Biochemist: The target is the YcgL domain-containing protein HI_1446, from Pasteurellaceae. Its site is a helix with flanking loops and nearby strand residues, and the binder is an antibody Fv.

The target sequence is: MLCAIYKSKKKLGSYLYVANREDFSSVPSVLLEHFGKPELVMMFNLLGRKALHNVDCNEVLETIKRQGFYLQIAKQDDGLFNSLSEIK

The starting Fv is: VH: QVQLVQSGAEVKKPGSSVKVSCKASGYTSEIYSISWVRQAPGQGLEYLGIILPLLDSVNYNEKFKGRVTITADKSTSTAYMELSSLRSEDTAVYYCARPDVKMGRKYTEEEVWGQGTMVTVSS VL: DVVMTQSPLSLPVTLGQPASISCRSSQSALFDPGHTMLYWFQQRPGQSPRRLIYEVSNRDSGVPDRFSGSGSGTDFTLKISRVEAEDVGVYYCMQRTKSPRTFGQGTKLEIK

Structure prediction before any mutation:
């Protein structure tokens, strides 16, 4: 399964993963307002052999299937990724 | 239903500061922002800034040139707006507003406003 | 800053008749991932503002279906199909495609 990975200029180190390139319809507008204009980094195969830095590809895949996007937040608070998993 | 309750009216002298609180009650979601808007008597709405704690993100209206500081205390579900170096032109009702975002296969969003806080700046 | 220009600024309307409010944005309200971040608010006399319409045409929960929004790019319209007494107030458009968020000047709707 391919996903599109976007970076944030406003929040460096934050990444947004969507199932289809340029399809942000599942992303709440308040997140996009703060994330800023998403800039495409790459297309990535979540079922491939390559790993993602600081993320579990299975978690990303399951989250995208459930809510249509995955948000990777720059680590400034150790509890932040736990909050993302609870968004499910 | 989320409700936003703001702190009470304040009368201030020019050059001082005011800090308005905005406390959320009821069920709240993990994805939220708190925006601040003011309305001078007989005038329209003017945006001050917004905080999104999830991204540690605060955006300000540059018109205020650093006179505004917006913070949030997650443990008390309270946001604050502080306006410094007050002028008579800052006399207004100050509102907080917050979307209530519920995640799911298709997210839902409703927006709630506080009751407003009158700030009067007079010598 | 993005300038939002409303027309008319004063709108006297006969009960039961339609009303239409125009909003023009100095820059496109299209956000680059396909969202158009254009919103409509109502402020009844003595009350806090209330959001009516989000992203051009979507009614908030509890907003009567006599309210509708339309438009694209820089030109947007709020329509009330049949004005009721409770619709008296000031209506604002707002964009949040570009920081800072900016409001139109407001349109005061009154019953003739």
């Amino acid at each position: 399964m391919l996903c599109a990975i976007y970076k944030s200029k406003k929040k460096l180190g934050s990444y947004l993963y969507v199932a289809n390139r340029e399809d942000f319809s599942s992303v709440p507008s308040v997140l996009l307002e703060h994330f800023g204009k998403p800039e495409l980094v790459m297309m990535f195969n979540l079922l491939g052999r390559k790993a993602l830095h600081n993320v579990d590809c299975n978690e990303v895949l399951e989250t995208i299937k459930r809510q249509g996007f995955y948000l990777q937040i720059a680590k400034q608070d150790d509890g932040l990724f736990n909050s993302l998993s609870e968004i499910k | 239903q989320v409700q936003l309750v703001q702190s009470g009216a304040e009368v201030k002298k020019p050059g001082s500061s005011v800090k308005v609180s905005c406390k959320a009650s009821g069920y709240t979601s993990e994805i939220y922002s708190i925006s601040w808007v003011r309305q001078a008597p007989g005038q329209g709405l003017e945006y001050l800034g917004i905080i999104l704690p999830l991204l540690d993100s605060v955006n300000y209206n540059e018109k205020f040139k650093g006179r505004v500081t917006i913070t949030a205390d997650k443990s008390t579900s309270t946001a604050y707006m502080e306006l410094s170096s007050l002028r008579s032109e800052d006399t207004a009702v100050y509102y907080c507003a917050r979307p209530d975002v519920k995640m799911g296969r298709k997210y839902t969003e409703e927006e709630v406003w506080g009751q407003g806080t009158m700030v009067t700046v007079s010598s | 800053d993005v300038v939002m220009t409303q027309s008319p600024l004063s709108l006297p309307v006969t009960l039961g008749q339609p009303a239409s409010i125009s909003c023009r944005s100095s820059q496109s309200a299209l956000f680059d991932p396909g969202h158009t971040m254009l919103y409509w608010f109502q402020q009844r006399p003595g009350q806090s503002p209330r959001r009516l319409i989000y992203e051009v045409s979507n009614r908030d929960s509890g907003v009567p279906d006599r309210f509708s929004g339309s438009g694209s790019g820089t030109d947007f319209t709020l329509k009330i199909s049949r004005v009721e007494a409770e619709d008296v107030g000031v209506y604002y458009c707002m964009q949040r495609t570009k920081s800072p968020r900016t409001f139109g000047q407001g349109t005061k709707l009154e019953i003739k």

How do they meet?

Structural biologist: Every structure and ranking here is computed, and none has been checked by experiment. Numbering is sequential along each chain, with H: and L: marking the binder's heavy and light chains and no prefix on target residues. CDR-H2 lies against L31, H34 and I73, and CDR-H3 covers P28 and its surroundings. CDR-L1 gathers around L32, while two CDR-L3 arginines pair with E33. Each mutant is made from the best design so far, the incumbent, and compared with it.

Biochemist: H:L54, in CDR-H2, rests on I73. What does H:L54->R do?

Structural biologist: It ranks lower, so the start remains the incumbent. No reliable pose emerges, but a long, charged side chain probably makes a poor partner for the hydrophobic strand residue I73.

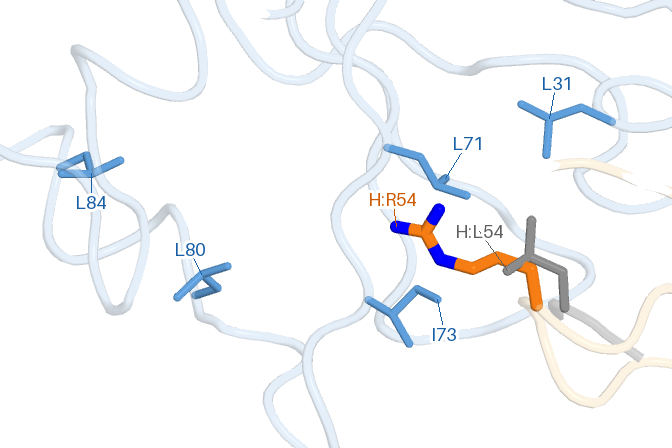
H:L54->R near target L31, L71 and I73, with the old side chain gray, the new one orange and target residues blue. These views use one predicted model apiece and draw its polar contacts as dashes; only those that persist from model to model count as bonds in the text.

Biochemist: And H:I31->V, where the CDR-H1 isoleucine touches target L31?

Structural biologist: The ranking is about the same, and the mutation is not kept. Valine, one carbon shorter, only grazes V30 and L31, which suggests that close packing here contributes little.

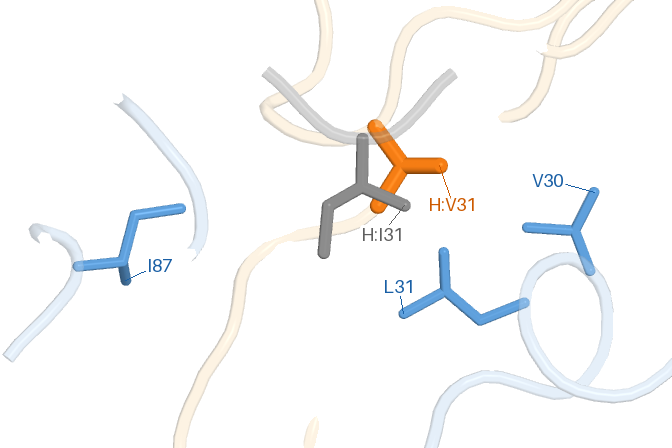
H:I31->V beside target V30, L31 and I87.

Biochemist: H:M103, in CDR-H3, sits against P28, Q67 and F69. How does H:M103->L fare?

Structural biologist: It outperforms the start in silico and becomes the incumbent. Leucine touches the same three residues. Elsewhere, L:H35 gains a hydrogen bond to the V27 backbone and contact with S29, while L:P33 leaves P38. Leucine is less flexible than methionine and may fill this largely nonpolar patch at a smaller cost in ordering.

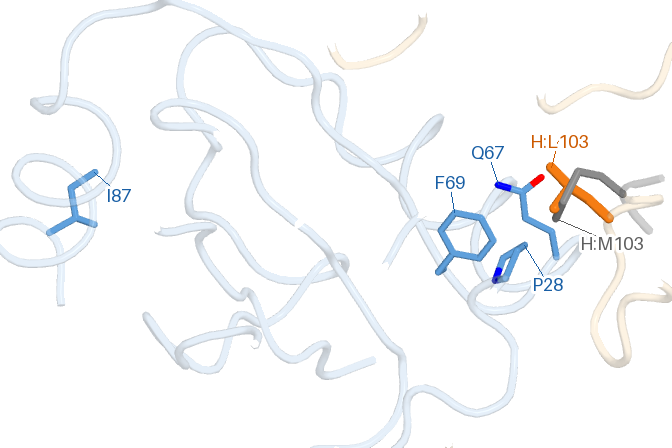
H:M103->L among target P28, Q67 and F69.

Biochemist: What about H:L103->M + L:M37->F? The leucine has those three partners, and the CDR-L1 methionine touches S29.

Structural biologist: That pair ranks far lower and has no trustworthy pose. Restoring methionine presumably costs something, and a rigid ring may crowd S29, though this mutant does not separate the two effects.

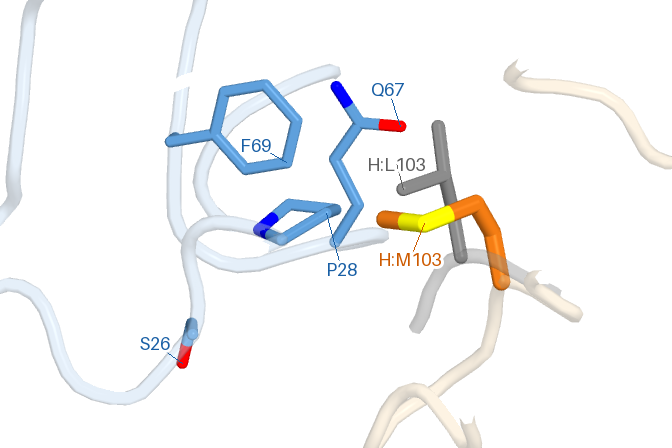
H:L103->M with target S26, P28, Q67 and F69.

Biochemist: Suppose the leucine facing P28, Q67 and F69 turns aromatic, with H:L103->F.

Structural biologist: The mutant underperforms badly in silico. Phenylalanine keeps all three partners, and L:P33 regains P38. However, H:R105 loses its backbone hydrogen bond to S26, and L:H35 loses its V27 bond and S29 contact. The bulkier ring seems to be accommodated at the expense of contacts elsewhere.

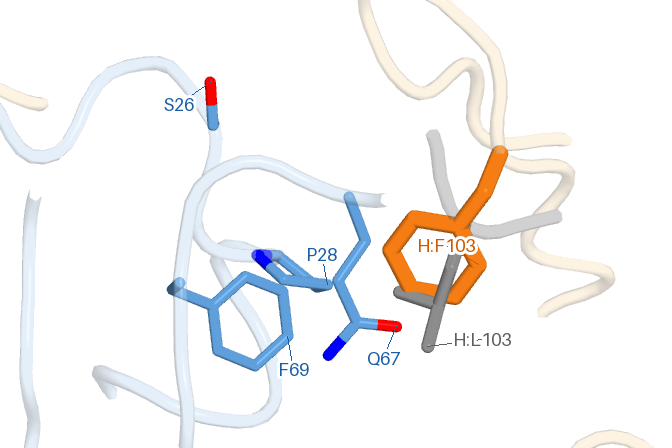
H:L103->F against target S26, P28, Q67 and F69.

Biochemist: How does L:M37->L do, replacing the methionine that touches S29?

Structural biologist: It ranks far below the incumbent. Leucine finds no stable target contact. H:L55 gains K11 and H:S57 adds a backbone hydrogen bond to H34, but H:L103 loses Q67, H:R105 its S26 bond, and L:F31 its contact with G36. Methionine's slender, unbranched chain may reach a space that leucine cannot.

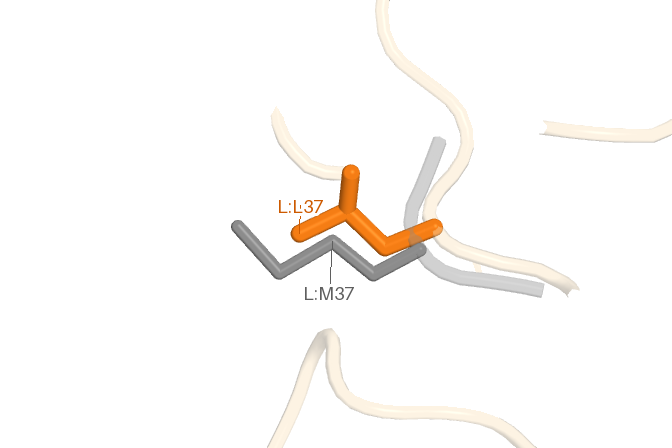
L:M37->L, with the old binder laid onto the new pose and no target residue near enough to draw.

Biochemist: Consider H:L103->F + L:F31->G. The leucine meets P28, Q67 and F69, and the CDR-L1 phenylalanine covers L32, G36 and K37.

Structural biologist: This one ranks lower. The pose shifts, H:F103 retains only P28, and glycine makes no lasting contact. H:I31 also leaves L31, and both H:R105 and H:Y107 lose S26. Removing the light-chain ring may let the Fv settle differently, but the contacts don't explain why the drop is smaller than with H:L103->F alone.

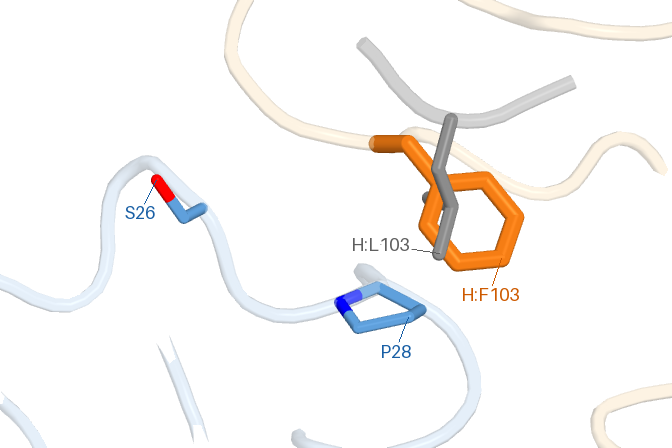
H:L103->F near target S26 and P28, with the old binder laid onto the new pose.

Biochemist: H:S57 in CDR-H2 touches and hydrogen-bonds H34, while H:E109 in CDR-H3 just brushes S29. What comes of H:S57->G + H:E109->Y?

Structural biologist: A steep fall in rank, with no dependable pose. Glycine removes the hydroxyl and may loosen the loop, while tyrosine adds bulk near S29. Either could be responsible.

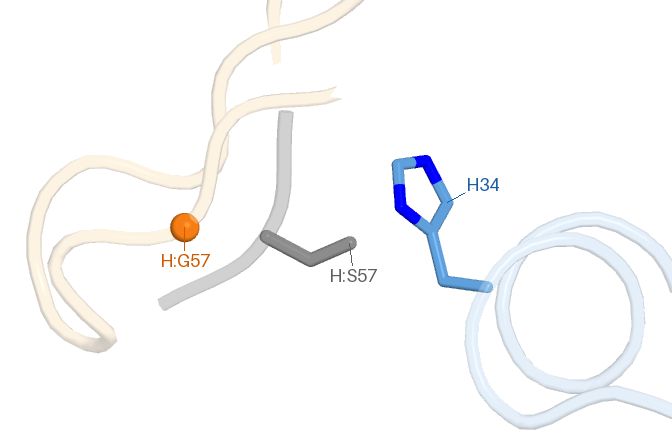
H:S57->G beside target H34, with the mutant laid onto the earlier design's pose.

Biochemist: And H:N59->Q + L:F31->N? The CDR-H2 asparagine skims E33 and H34, and the phenylalanine lies over L32, G36 and K37.

Structural biologist: It underperforms by a wide margin in silico, and its placement is uncertain. A small polar amide is plausibly a poor substitute for a ring covering leucine and glycine, but the longer glutamine could also interfere.

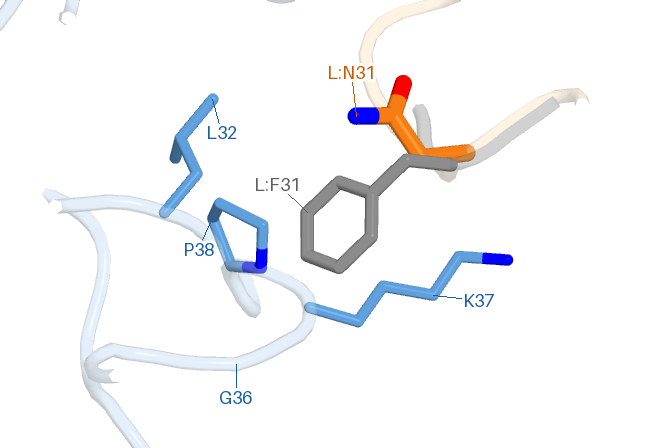
L:F31->N near target L32, G36, K37 and P38, with the mutant laid onto the earlier design's pose.

Biochemist: What if H:S57->G + H:L103->F changes both the serine at H34 and the leucine at P28, Q67 and F69?

Structural biologist: The result ranks far lower, without a pose clear enough to interpret. Phenylalanine alone already causes a large drop, so this says little about glycine.

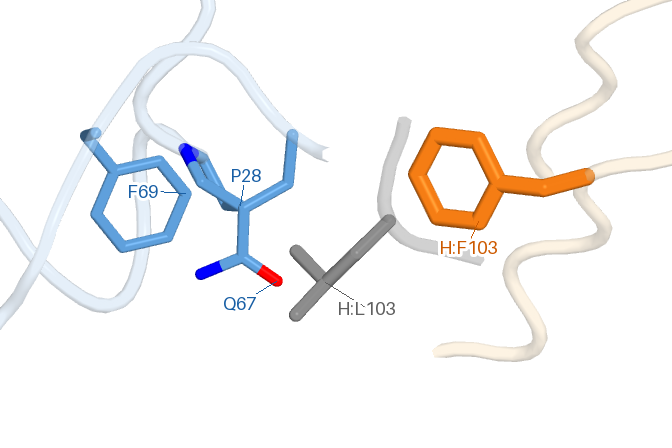
H:L103->F with target P28, Q67 and F69, the mutant laid onto the earlier design's pose.

Biochemist: H:R105 in CDR-H3 touches Q67 and bonds to S26 through its backbone. L:D32 in CDR-L1 lightly meets F24, K37 and P38. How does H:R105->P + L:D32->L compare?

Structural biologist: It comes out roughly level, so the incumbent stays. Proline preserves the S26 bond, the new leucine lies against F24, L32 and P38, and H:L55 picks up K11. The arginine side chain looks dispensable, although a loss there could be offset by the added hydrophobic contact.

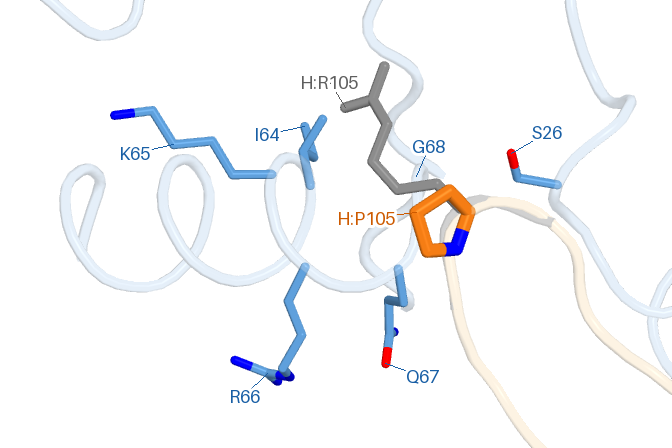
H:R105->P near target S26, R66 and Q67.

Biochemist: H:L52, in CDR-H2, leans on L31 and H34. Where does H:L52->N land?

Structural biologist: Far below the incumbent, with no settled pose. Asparagine is close to leucine in size but polar, and burying its amide against this face of the helix is probably costly.

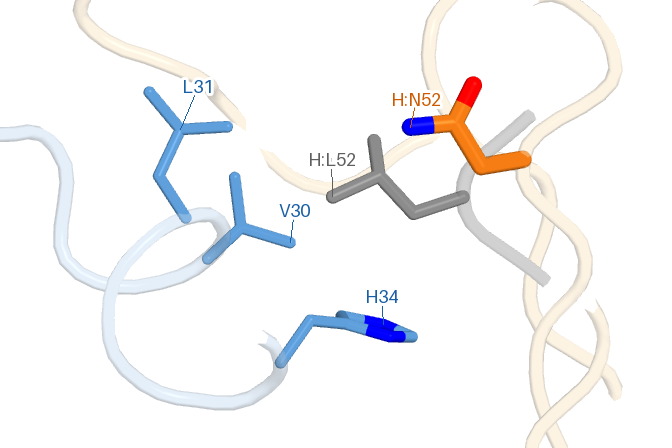
H:L52->N beside target V30, L31 and H34, with the mutant laid onto the earlier design's pose.

Biochemist: Take H:P99->T + L:R96->D. The CDR-H3 proline has no consistent target contact, while the CDR-L3 arginine hydrogen-bonds S29 and lies against E33 in a salt bridge.

Structural biologist: The pair ranks higher, and both mutations pass into the new incumbent. Threonine also stays off the target, and aspartate puts a negative charge near E33. H:L55 gains K11, but H:I31 loses L31, H:I50 loses H34 and L:F31 loses G36. These contacts don't account for the improvement. Replacing proline might relax CDR-H3, or removing arginine might relieve crowding, but neither mutation is tested alone.

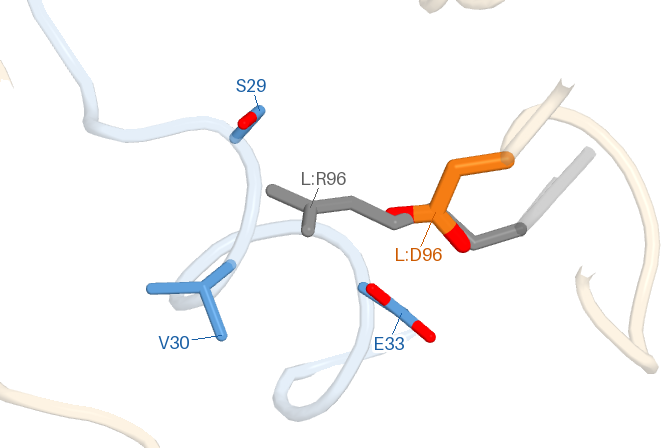
L:R96->D near target S29, V30 and E33.

Biochemist: H:L52 now touches V30, L31 and H34, and L:Y39 in CDR-L1 hydrogen-bonds S29. What happens with H:L52->V + L:Y39->Q?

Structural biologist: It underperforms heavily in silico. Valine reaches only V30, and glutamine has no persistent target contact. L:H35 gains a bond to the F24 backbone, but H:L55 loses K11, H:L103 loses Q67 and H:Y107 loses its bond to the S29 backbone. Both replacements may be too short for their places along the helix, though their effects can't be separated.

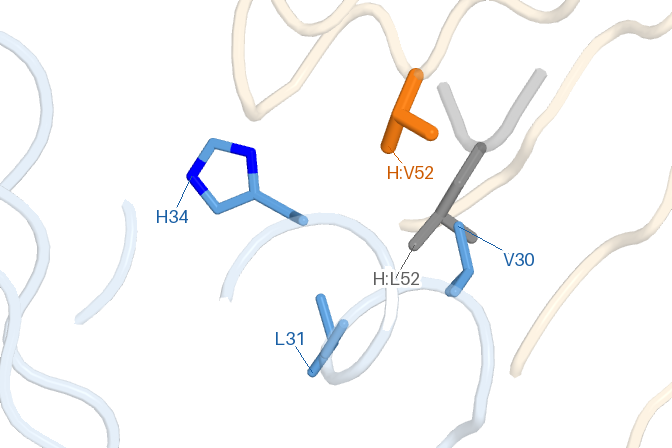
H:L52->V with target V30, L31 and H34.

Biochemist: L:D96 sits near E33. How about L:D96->A?

Structural biologist: Alanine outperforms aspartate in silico, making this mutant the incumbent. It only brushes E33, while L:F31 recovers G36 and L:D32 settles against F24. The likely benefit is relief from repulsion between two carboxylates.

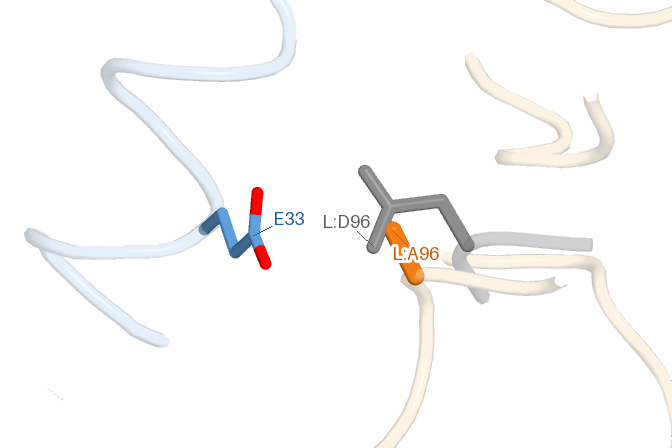
L:D96->A beside target E33.

Biochemist: And H:S57->D, at the serine that touches and hydrogen-bonds H34?

Structural biologist: The rank is essentially unchanged, so serine stays. Aspartate keeps both interactions with H34, touches K11 and forms a salt bridge with K10. H:N59 also bonds to K10, H:I50 regains H34 and H:L55 reaches F35. The extra contacts bring no clear advantage, perhaps because pairing the charges only repays the cost of stripping their water.

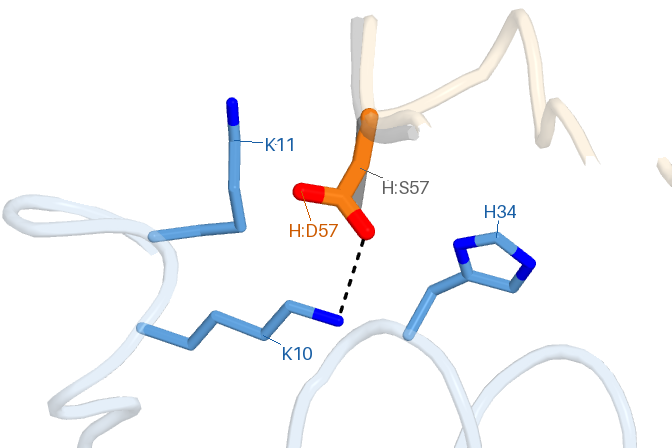
H:S57->D among target K10, K11 and H34.

Biochemist: H:D56 in CDR-H2 grazes K11, and L:G34 in CDR-L1 has no regular partner on the target. What does H:D56->I + L:G34->S give?

Structural biologist: A near tie, and neither mutation is kept. Isoleucine bonds to K11 through its backbone and lies against D78 and L80, while serine meets S25. H:L55 trades I73 for F35. These positions seem to be on a tolerant rim, where added contact changes little.

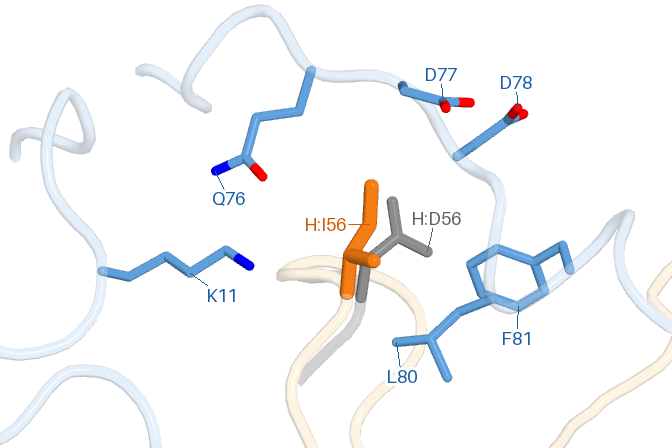
H:D56->I near target K11, D78 and L80, with the old binder laid onto the new pose.

Biochemist: What of H:S57->D + H:R105->P? The serine bonds to H34, and the arginine now touches R66 while its backbone bonds to S26.

Structural biologist: It ranks alongside the incumbent, which stays. Aspartate again engages K10, K11 and H34, with the same gains at H:I50, H:L55 and H:N59. Proline gives up R66 but holds the S26 bond, supporting the idea that this position works through its backbone.

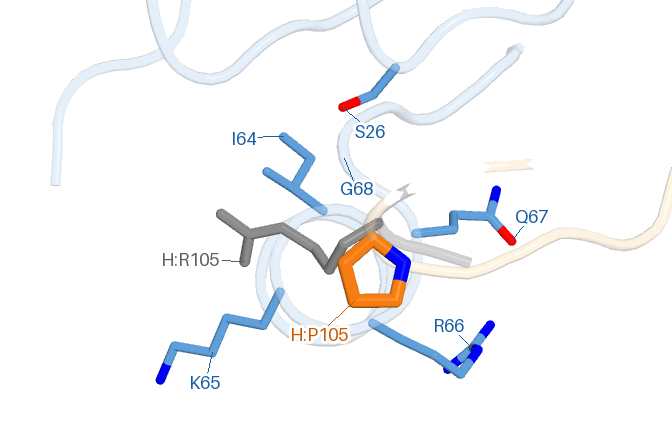
H:R105->P with target S26, R66 and Q67.

Biochemist: Which design is best overall?

Structural biologist: The one carrying H:P99->T + H:M103->L + L:R96->A. It ranks far higher than the start, and its interface is predicted with confidence.

Its sequence is: VH: QVQLVQSGAEVKKPGSSVKVSCKASGYTSEIYSISWVRQAPGQGLEYLGIILPLLDSVNYNEKFKGRVTITADKSTSTAYMELSSLRSEDTAVYYCARTDVKLGRKYTEEEVWGQGTMVTVSS VL: DVVMTQSPLSLPVTLGQPASISCRSSQSALFDPGHTMLYWFQQRPGQSPRRLIYEVSNRDSGVPDRFSGSGSGTDFTLKISRVEAEDVGVYYCMQATKSPRTFGQGTKLEIK

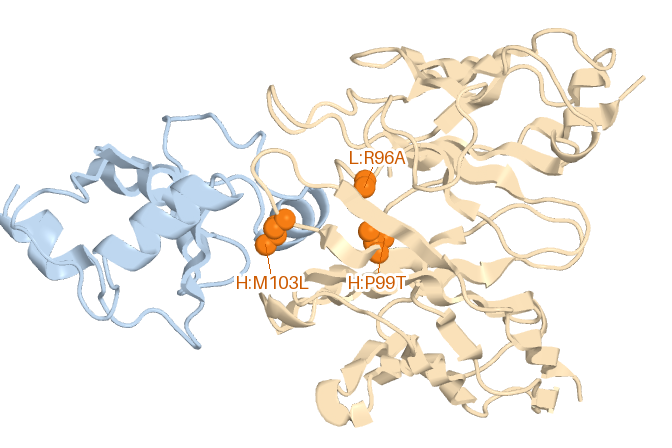
The whole final complex, with the target pale blue, the binder pale orange and the side chains that differ from the start as orange spheres.

Biochemist: So what does this target want from a binder?

Structural biologist: The predictions favor well-sized hydrophobic side chains around the S29 to F35 helix. That means leucine at H:52 against L31 and H34, at H:54 against L71 and I73, and at H:103 against P28, Q67 and F69. Methionine suits L:37, and paired mutations suggest keeping the ring at L:31 over L32.

Polar contacts complete the modelled interface. H:Y107, H:E109, L:Y39 and L:E55 hydrogen-bond S29, and L:R101 pairs with E33. Serine or aspartate at H:57 can bond to H34, and arginine or proline at H:105 can supply the backbone bond to S26. Beside E33, alanine at L:96 does better than a like charge.

The predictions disfavor arginine at H:54, asparagine at H:52, phenylalanine at H:103 and leucine at L:37. Extra contacts at the rim, even a salt bridge, bring no evident gain in predicted binding.